# Designing a nanobody against a Pseudomonas DUF6966 protein

The target is a DUF6966 domain-containing protein from Pseudomonas: MKDIRKISTTLARTAELLRTFGHPQWVDRLEECSLALPQDTAYAFSRLMSLYGGMGSINDVVLYENAKPLLDENNELQGLLSVLHQLCAGSH

The starting nanobody, numbered sequentially along its chain: QVQLQESGGGLVQAGGSLRLSCAASGTSFRILLMGWYRQAPGKEREFVAAITSSGKTIYADSVKGRFTISRDNAKNTVYLQMNSLKPEDTAVYYCAVLARSLNDGKVKEYWGQGTQVTVSS

In silico complex, binder last:
Amino acid sequence: MKDIRKISTTLARTAELLRTFGHPQWVDRLEECSLALPQDTAYAFSRLMSLYGGMGSINDVVLYENAKPLLDENNELQGLLSVLHQLCAGSH
Amino acid sequence: QVQLQESGGGLVQAGGSLRLSCAASGTSFRILLMGWYRQAPGKEREFVAAITSSGKTIYADSVKGRFTISRDNAKNTVYLQMNSLKPEDTAVYYCAVLARSLNDGKVKEYWGQGTQVTVSS
Repeated sequence: MKDIRKISTTLARTAELLRTFGHPQWVDRLEECSLALPQDTAYAFSRLMSLYGGMGSINDVVLYENAKPLLDENNELQGLLSVLHQLCAGSH
Repeated sequence: QVQLQESGGGLVQAGGSLRLSCAASGTSFRILLMGWYRQAPGKEREFVAAITSSGKTIYADSVKGRFTISRDNAKNTVYLQMNSLKPEDTAVYYCAVLARSLNDGKVKEYWGQGTQVTVSS
């Protein structure tokens, strides 16, 4: 059984971080997953997992400020994405 | 652990060109960003250029139009082509890599040893 509450809070923090650093298209995709989550968990998880993998996926996002990569913020983002992937991927 | 091997620095006259290379090696990591910083004597290290794994490029304003960053993903190697060099480009140039470990998911910054670029007038 996947932890829906932890998935939702992790999604919200991920979206907040991406919004802060100018990635509205990714925020839109994450919010779509969040809105579907309590009613259609299978759909929400499928949509969320489709954001990972390959070049140009959410895993390749790099946060910048003033043309400089932000190391702490990128580490937080990648940690959140890793937690989301683990929580949503079928482990059984 | 990511290890970085830099090359290509040297002495060049103003108006000249140099090409820096940095090869990243290691296992169980995903490189998110490769790039270059530089540090002149008595100054703070400053960003020069970076390229993402998908090929998006970012340049500092002071080098835009003169420097070109490129990447060979098969070799995990980043290049900095520096044209129209000026004395103010004189610095130690450091390769920097932002990578995510596949073992624990942690993002870490890795730095090369630096290579001297000296531009004489």

All structures and binding changes here are computed predictions, and none has been measured.

1. Is the pair of binder swaps L33I and K106R an upgrade? Prediction: No, a downgrade. Both are conservative, moving a side-chain branch in CDR1 and keeping a positive charge in CDR3. Neither the starting nanobody nor this variant can be placed reliably on the target, so contacts cannot explain the result. The starting design remains the parent sequence, the one on which the next round builds.

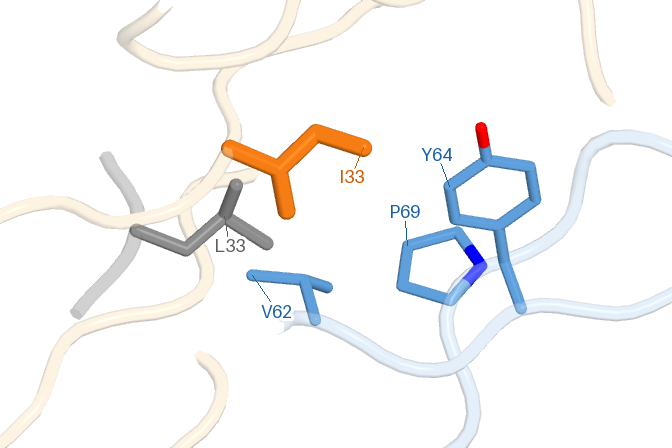
Binder swap L33I near target V62, Y64 and P69, with the old side chain gray, the new one orange and the target's residues blue. Each close-up shows one of several predicted models, with close polar atoms joined by dashes; the text follows the consensus of the predictions, so the two can differ.

2. Would E109Y tighten or loosen the grip on the target? Prediction: Loosen it. This swap replaces a negative charge in CDR3 with a neutral aromatic ring. How the binder sits is uncertain both before and after, which leaves the cause open. The parent sequence keeps E109.

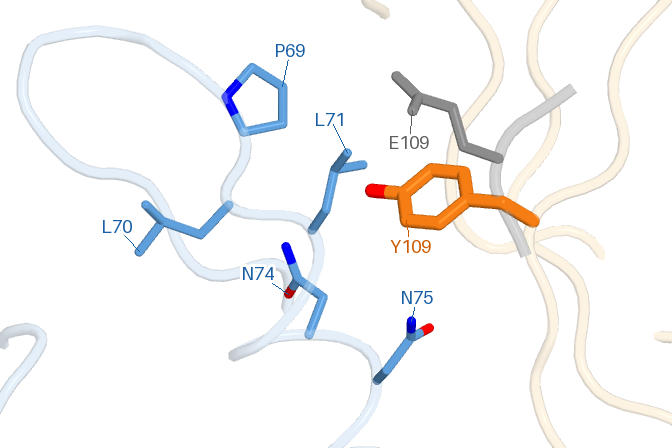
Binder swap E109Y, with target P69, L70, L71, N74 and N75.

3. Do L33Y, T52I and E109R leave the binder's modelled affinity unchanged? Prediction: No, affinity increases greatly. The binder now takes up a well-defined position. In CDR1, Y33 hydrogen-bonds to the backbone of target A67 and rests against target P69, a good fit for a side chain that combines a hydroxyl with a flat ring. In CDR2, I52 lays a nonpolar surface against target V62 and Y64. In CDR3, R109 donates a hydrogen bond to the backbone of target P69, which a charged glutamate cannot do. Any of these swaps may contribute, and all three enter the parent sequence.

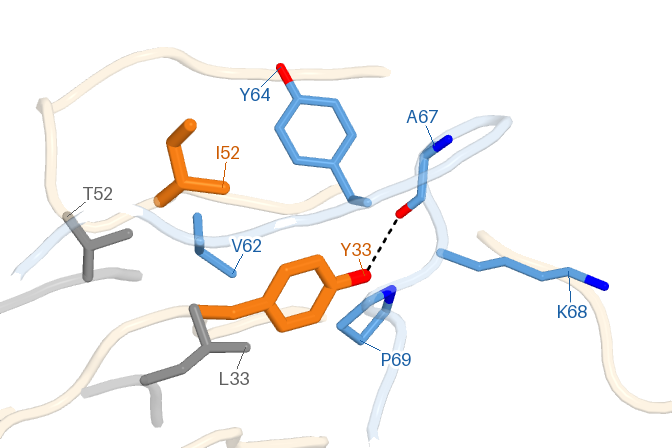
Binder swaps L33Y and T52I, with target V62, Y64, A67, K68 and P69.

4. Do R30T and I52P give the target a stronger partner than the parent sequence? Prediction: No, a much weaker one. In the parent, R30 of CDR1 forms a salt bridge with target D60, while binder I52 touches target V62 and Y64. Threonine has neither arginine's charge nor its reach, and proline may distort CDR2. Either could explain why the variant has no dependable placement, and both swaps are dropped.

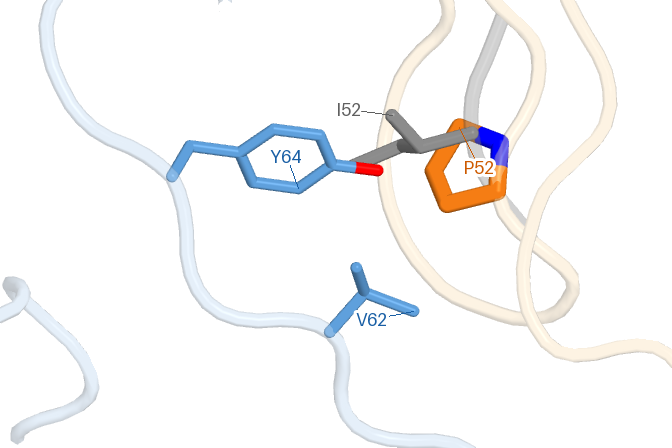
Binder swap I52P beside target V62 and Y64.

5. Is L32Y with V107I an upgrade over the parent sequence for binding? Prediction: No, it's a large downgrade. The parent's L32, in CDR1, lies against target D60 and V62. Its V107, in CDR3, meets target L71, N74 and N75, and hydrogen-bonds through its own backbone to that N75. Both replacements are larger and may crowd these sites, though the new complex is too uncertain to show it. Neither is kept.

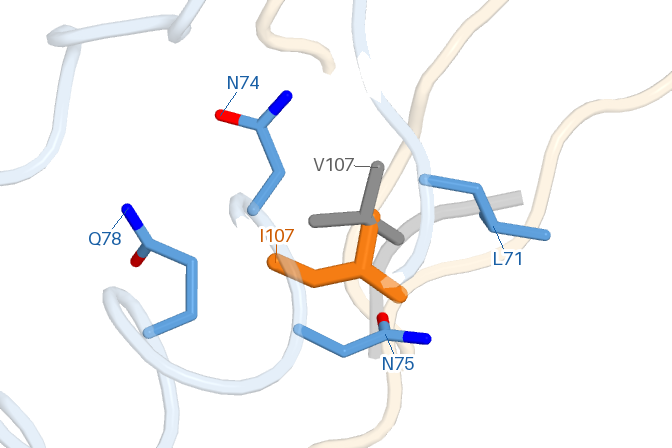
Binder swap V107I, with target L71, N74, N75 and Q78.

6. Is the combination of L32I, Y33L and I52V an upgrade? Prediction: No, a steep downgrade. The binder no longer settles convincingly on the target. Leucine at binder position 33 lacks the hydroxyl to bond with the backbone of target A67, and the other swaps reshape side chains that both touch target V62 in the parent. Being hydrophobic seems not to be enough here, although the blame cannot be divided. The parent sequence stands.

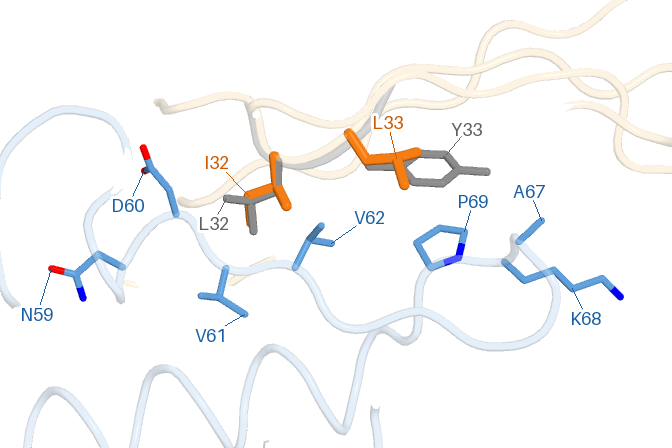
Binder swaps Y33L and L32I laid onto the earlier design's pose, with target N59 to V62 and A67 to P69.

7. Would I58L tighten or loosen the grip on the target? Prediction: Tighten it. This CDR2 residue sits against target Y64 and A67 both before and after, so the contacts alone do not explain the gain. Leucine is the same size as isoleucine but branches farther from the backbone, which may let it fit that nonpolar surface more comfortably. L58 joins the parent sequence.

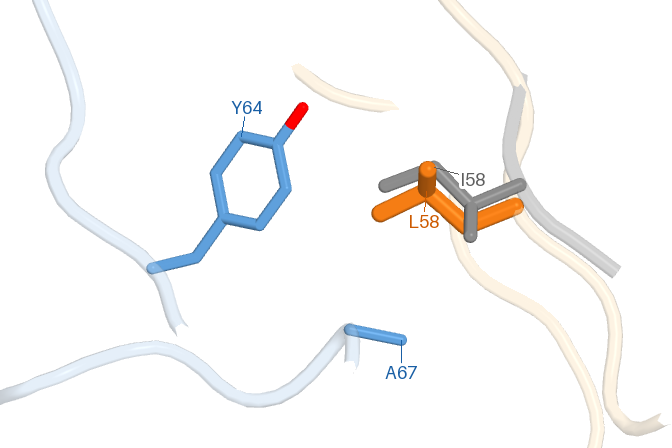
Binder swap I58L beside target Y64 and A67.

8. Does Y33L alone leave the binder's modelled affinity intact? Prediction: No, affinity drops sharply. Leucine still touches target P69, but the hydrogen bond to the backbone of target A67 is gone. The effects spread: binder L32 leaves target D60 and V62, and binder K56 trades its hydrogen bond to target Y64 for simple packing. New contacts, from binder F47 to target P69 and binder R100 to target Q78, do not make up the loss. This suggests that Y33 helps hold the wider interface in register, and the parent sequence retains it.

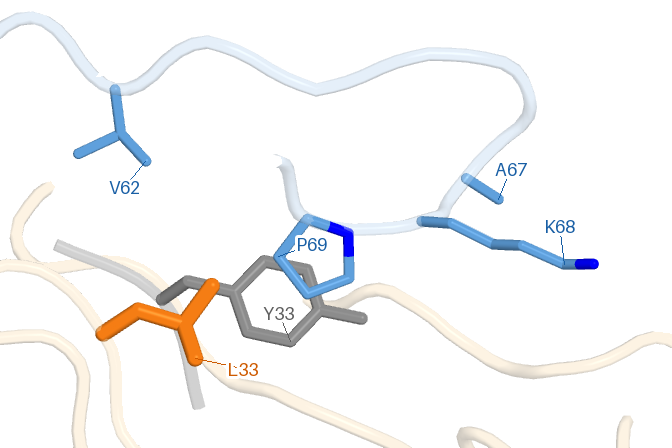
Binder swap Y33L, with target V62, A67, K68 and P69.

9. Do L98Y and S101N, both in CDR3, give the target a stronger partner than the parent sequence? Prediction: Yes, a stronger partner. Where binder L98 touches target P69 and N74, Y98 touches target P69 and L71, a nonpolar pair that suits a broad ring. Binder residue 101 makes no lasting contact in either form, so Y98 is the likelier cause, though this round does not isolate it. The gain comes even though binder I52 loses target Y64, and binder R109 gives up its hydrogen bond to target P69 and ends up near the like charge of target K68. Both swaps are carried forward.

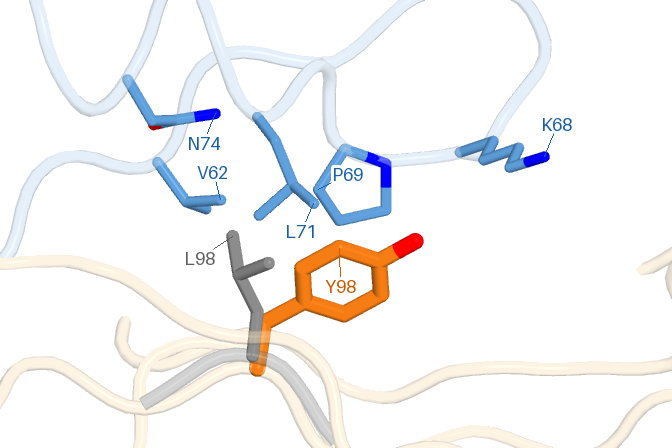
Binder swap L98Y, with target V62, K68, P69, L71 and N74.

10. Is the set R30Y, K106R and R109Y an upgrade over the parent sequence for binding? Prediction: No, it's a major downgrade. Replacing binder R109 might ease repulsion from target K68, and binder K106 only grazes target N75. However, R30Y removes the charge that pairs with target D60. That loss is a plausible cause, but with three swaps and no trustworthy structure it remains an inference. All three are discarded.

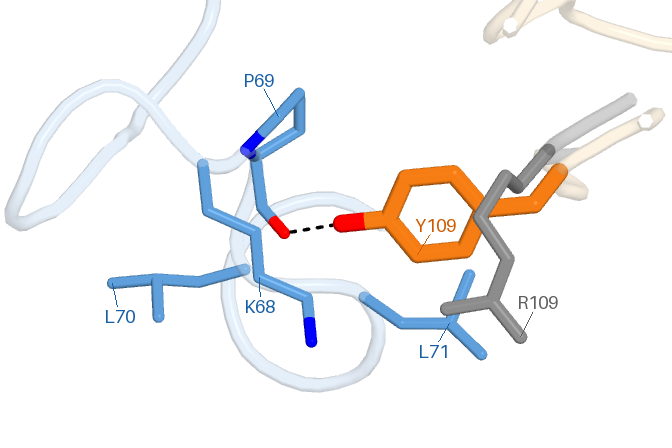
Binder swap R109Y, with target K68, P69, L70 and L71.

11. Is R30L with K108R an upgrade? Prediction: No, a large downgrade. The parent's K108, in CDR3, just brushes target L71, and arginine preserves its charge. Leucine at binder position 30 is the more drastic change, since it offers the carboxylate of target D60 nothing to pair with. Suspicion therefore falls mainly on R30L, although the variant's position on the target is unresolved. The parent sequence is unchanged.

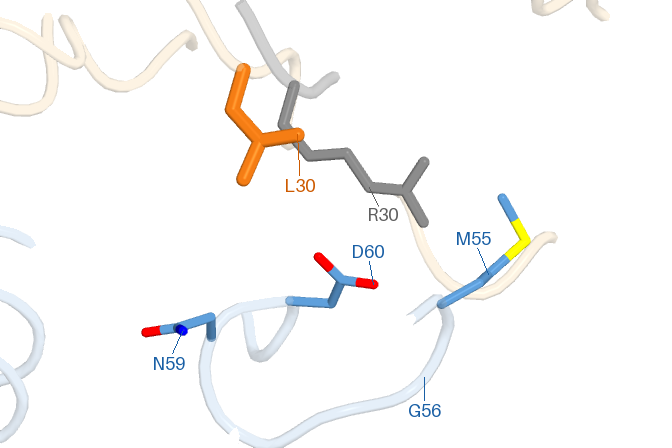
Binder swap R30L, with target M55, G56, N59 and D60.

12. Would R30Y by itself tighten or loosen the grip on the target? Prediction: Loosen it considerably. Tyrosine still reaches target D60, hydrogen-bonding to it and leaning against it, but the salt bridge is gone. Binder L32 also loses touch with target D60, and binder I52 with target V62. With only one swap in play, the inference is firmer: a neutral hydrogen bond seems a poor substitute for a charge pair here. R30 stays.

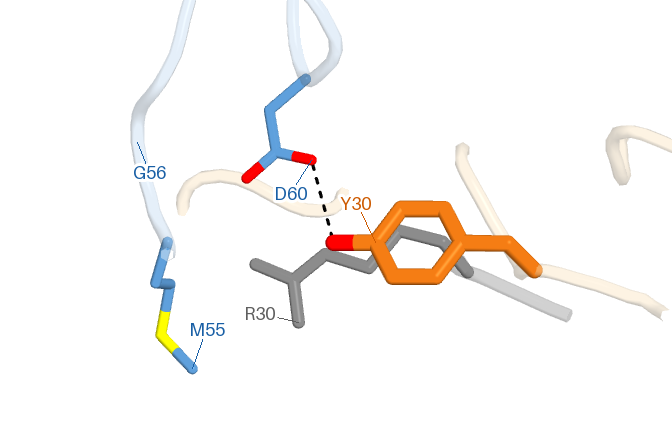
Binder swap R30Y beside target M55, G56 and D60.

13. Do R30Y and R109Y together leave the binder's modelled affinity intact? Prediction: No, affinity falls steeply. The parent's R109 rests on target L71 close to target K68, and a tyrosine could in principle keep that packing without the repulsion. No clear binding arrangement emerges, however. Any such benefit evidently fails to offset the loss of binder R30's salt bridge to target D60, and the parent sequence keeps both arginines.

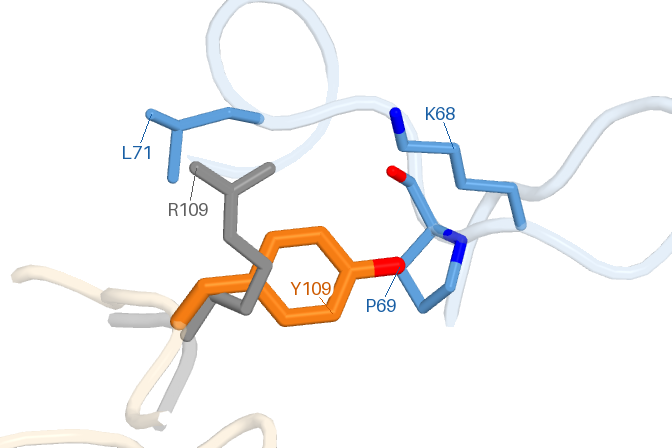
Binder swap R109Y beside target K68, P69 and L71.

14. Do R30Y and Y33L give the target a stronger partner than the parent sequence? Prediction: No, a far weaker one. Binder Y30 holds target D60 by a hydrogen bond in place of the salt bridge, and binder L33 touches target P69 without bonding to target A67. Target D60 also loses its contacts with binder L32 and S53. That L32 now reaches target Q78, while binder F47 moves from target A67 to K68 and P69. Each swap is costly alone, and combining them repairs neither, so both are set aside.

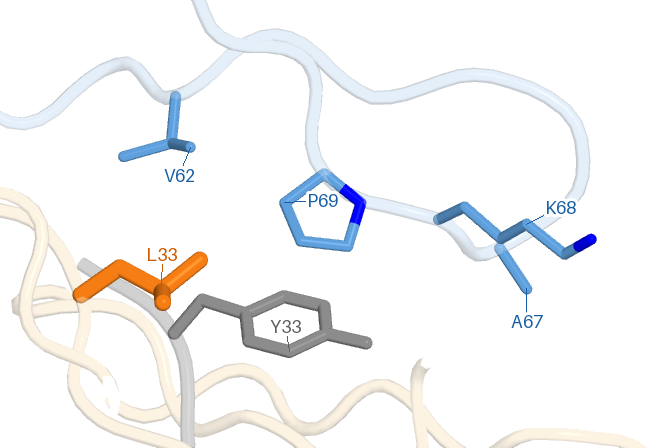
Binder swap Y33L among target V62, A67, K68 and P69.

15. Is the set L32V, L58I and R109D an upgrade over the parent sequence for binding? Prediction: No, it's a severe downgrade. Aspartate at binder position 109 could attract target K68, but it has much less chain to lay against target L71. L32V shortens a side chain that meets target D60 and V62, and L58I reverses the gain of round 7. The modelled complex is too doubtful to separate these effects, and none of the swaps is adopted.

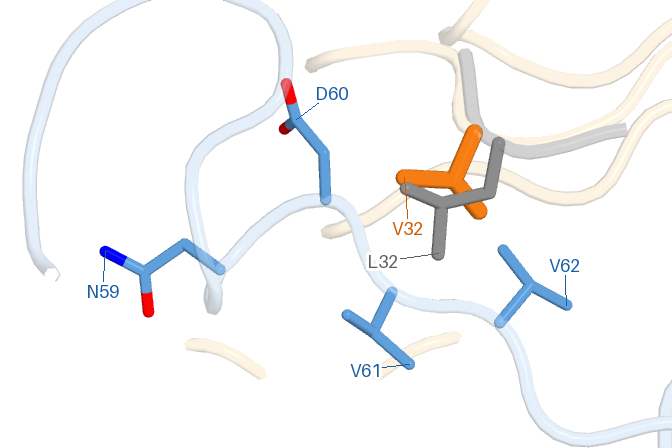
Binder swap L32V, with target N59, D60, V61 and V62.

16. Is the combination of L32Q, Y33W and Y98I an upgrade? Prediction: No, a heavy downgrade. Glutamine brings a polar group to a position beside target V62. Tryptophan is bulkier than tyrosine and has no hydroxyl for the backbone of target A67, while isoleucine removes the ring that covers target P69 and L71. Any of these might account for the lack of a credible fit, and the parent sequence carries on as before.

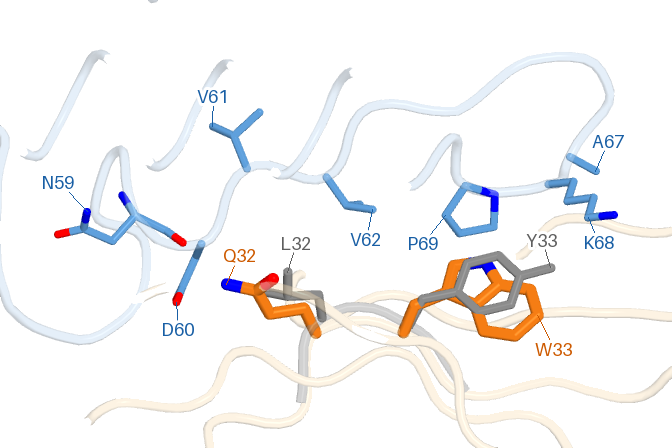
Binder swaps L32Q and Y33W laid onto the earlier design's pose, with target N59 to V62 and A67 to P69.

17. Would R30Y with K106R tighten or loosen the grip on the target? Prediction: Loosen it a great deal. Binder residue 106 only skims target N75, whether it is lysine or arginine. Binder Y30 again replaces the salt bridge to target D60 with a hydrogen bond, and binder L32 again loses that aspartate. The resemblance to round 12 points to R30Y as the main cost. Neither swap is retained.

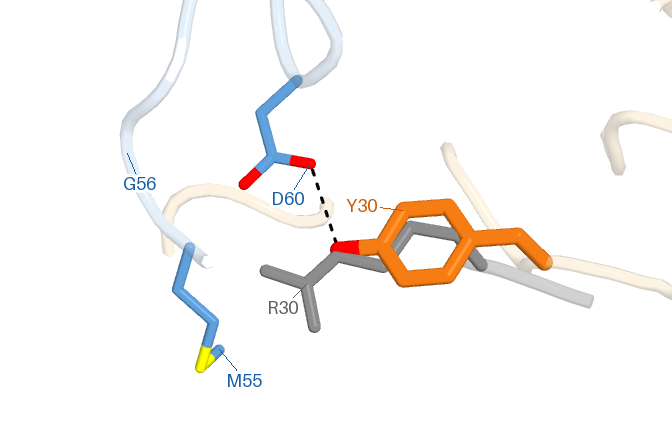
Binder swap R30Y, with target M55, G56 and D60.

18. Do L58W, Y98V and R100Y leave the binder's modelled affinity intact? Prediction: No, affinity drops markedly. Binder W58 still meets target Y64 and A67, and binder V98 still meets target P69 and L71. In CDR3, Y100 keeps the contact with target Q78 but loses arginine's hydrogen bond to the backbone of target N59. The binder also shifts, bringing its V107 onto target Q78 and its R109 away from target K68. The lost bond and the altered side-chain sizes may each matter, even though the packing partners persist. All three swaps are rejected.

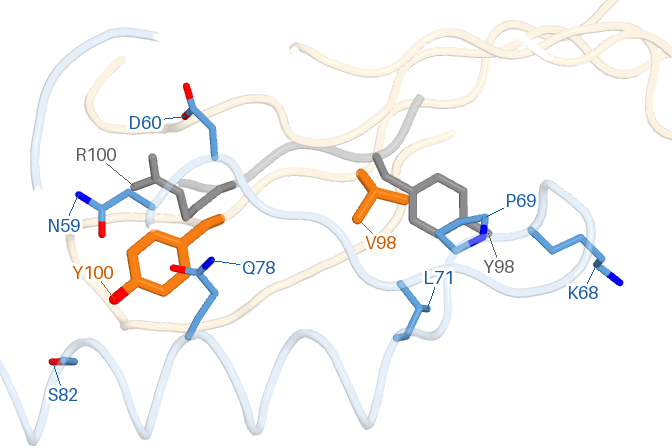
Binder swaps Y98V and R100Y, with target N59, D60, K68, P69, L71, Q78 and S82.

19. Does R30P give the target a stronger partner than the parent sequence? Prediction: No, a much weaker one. Proline cannot form the salt bridge with target D60, and its ring may also constrain CDR1 near binder L32 and Y33. That added constraint might explain why this variant has no reliable placement, whereas R30Y alone still has one. The parent sequence keeps R30.

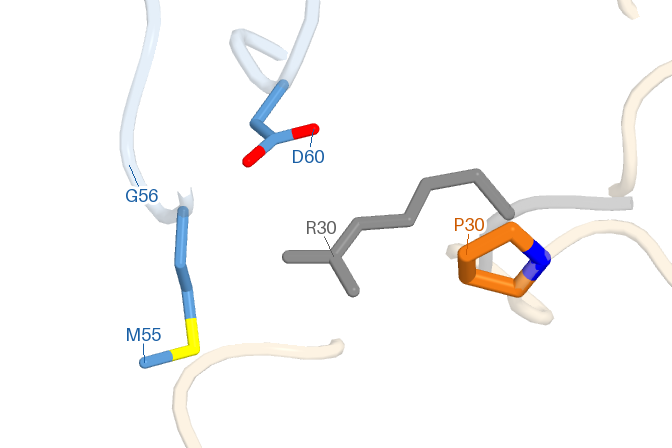
Binder swap R30P beside target M55, G56 and D60.

The best design overall is the one from round 9, which carries L33Y, T52I, I58L, L98Y, S101N and E109R. It is predicted to bind far better than the starting nanobody, and its interface is modelled with confidence.

Its sequence is: QVQLQESGGGLVQAGGSLRLSCAASGTSFRILYMGWYRQAPGKEREFVAAIISSGKTLYADSVKGRFTISRDNAKNTVYLQMNSLKPEDTAVYYCAVYARNLNDGKVKRYWGQGTQVTVSS

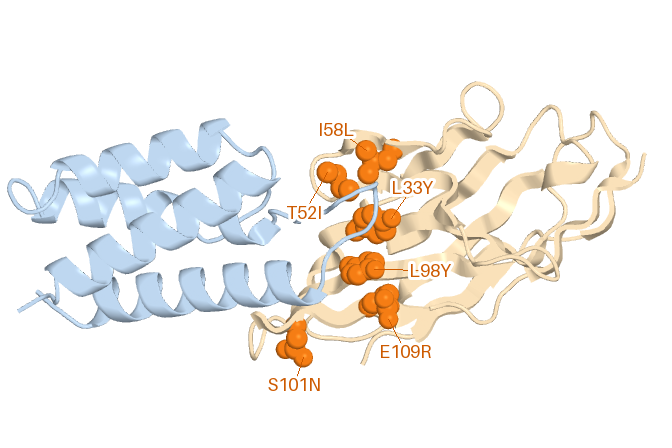
The whole final complex, with the target pale blue, the binder pale orange and the side chains that differ from the start as orange spheres.

What does this target want from a binder? The predictions most clearly favor arginine at binder position 30, to pair with target D60, and tyrosine at 33, to bond with the backbone of target A67 while covering target P69. They also prefer leucine to isoleucine at binder position 58, against target Y64 and A67.

Other preferences rest on grouped swaps and are less certain. The predictions favor aliphatic binder residues L32 and I52 around target V62, the ring of binder Y98 over target P69 and L71, a compact binder V107 by target N74 and N75, and binder R100 reaching the backbone of target N59. Binder R109 lies on target L71, and no variant that replaces it does better, despite the nearby target K68. The binder's S53 and K56 hydrogen-bond to the backbone of target D60 and to target Y64 respectively, and its framework F47 touches target A67, but no round varies them.

Above all, the predictions argue against removing the positive charge at binder position 30 or the tyrosine at 33. More tentatively, they disfavor proline at contact positions in the binder's loops, and changes in side-chain size where the binder already packs against the target.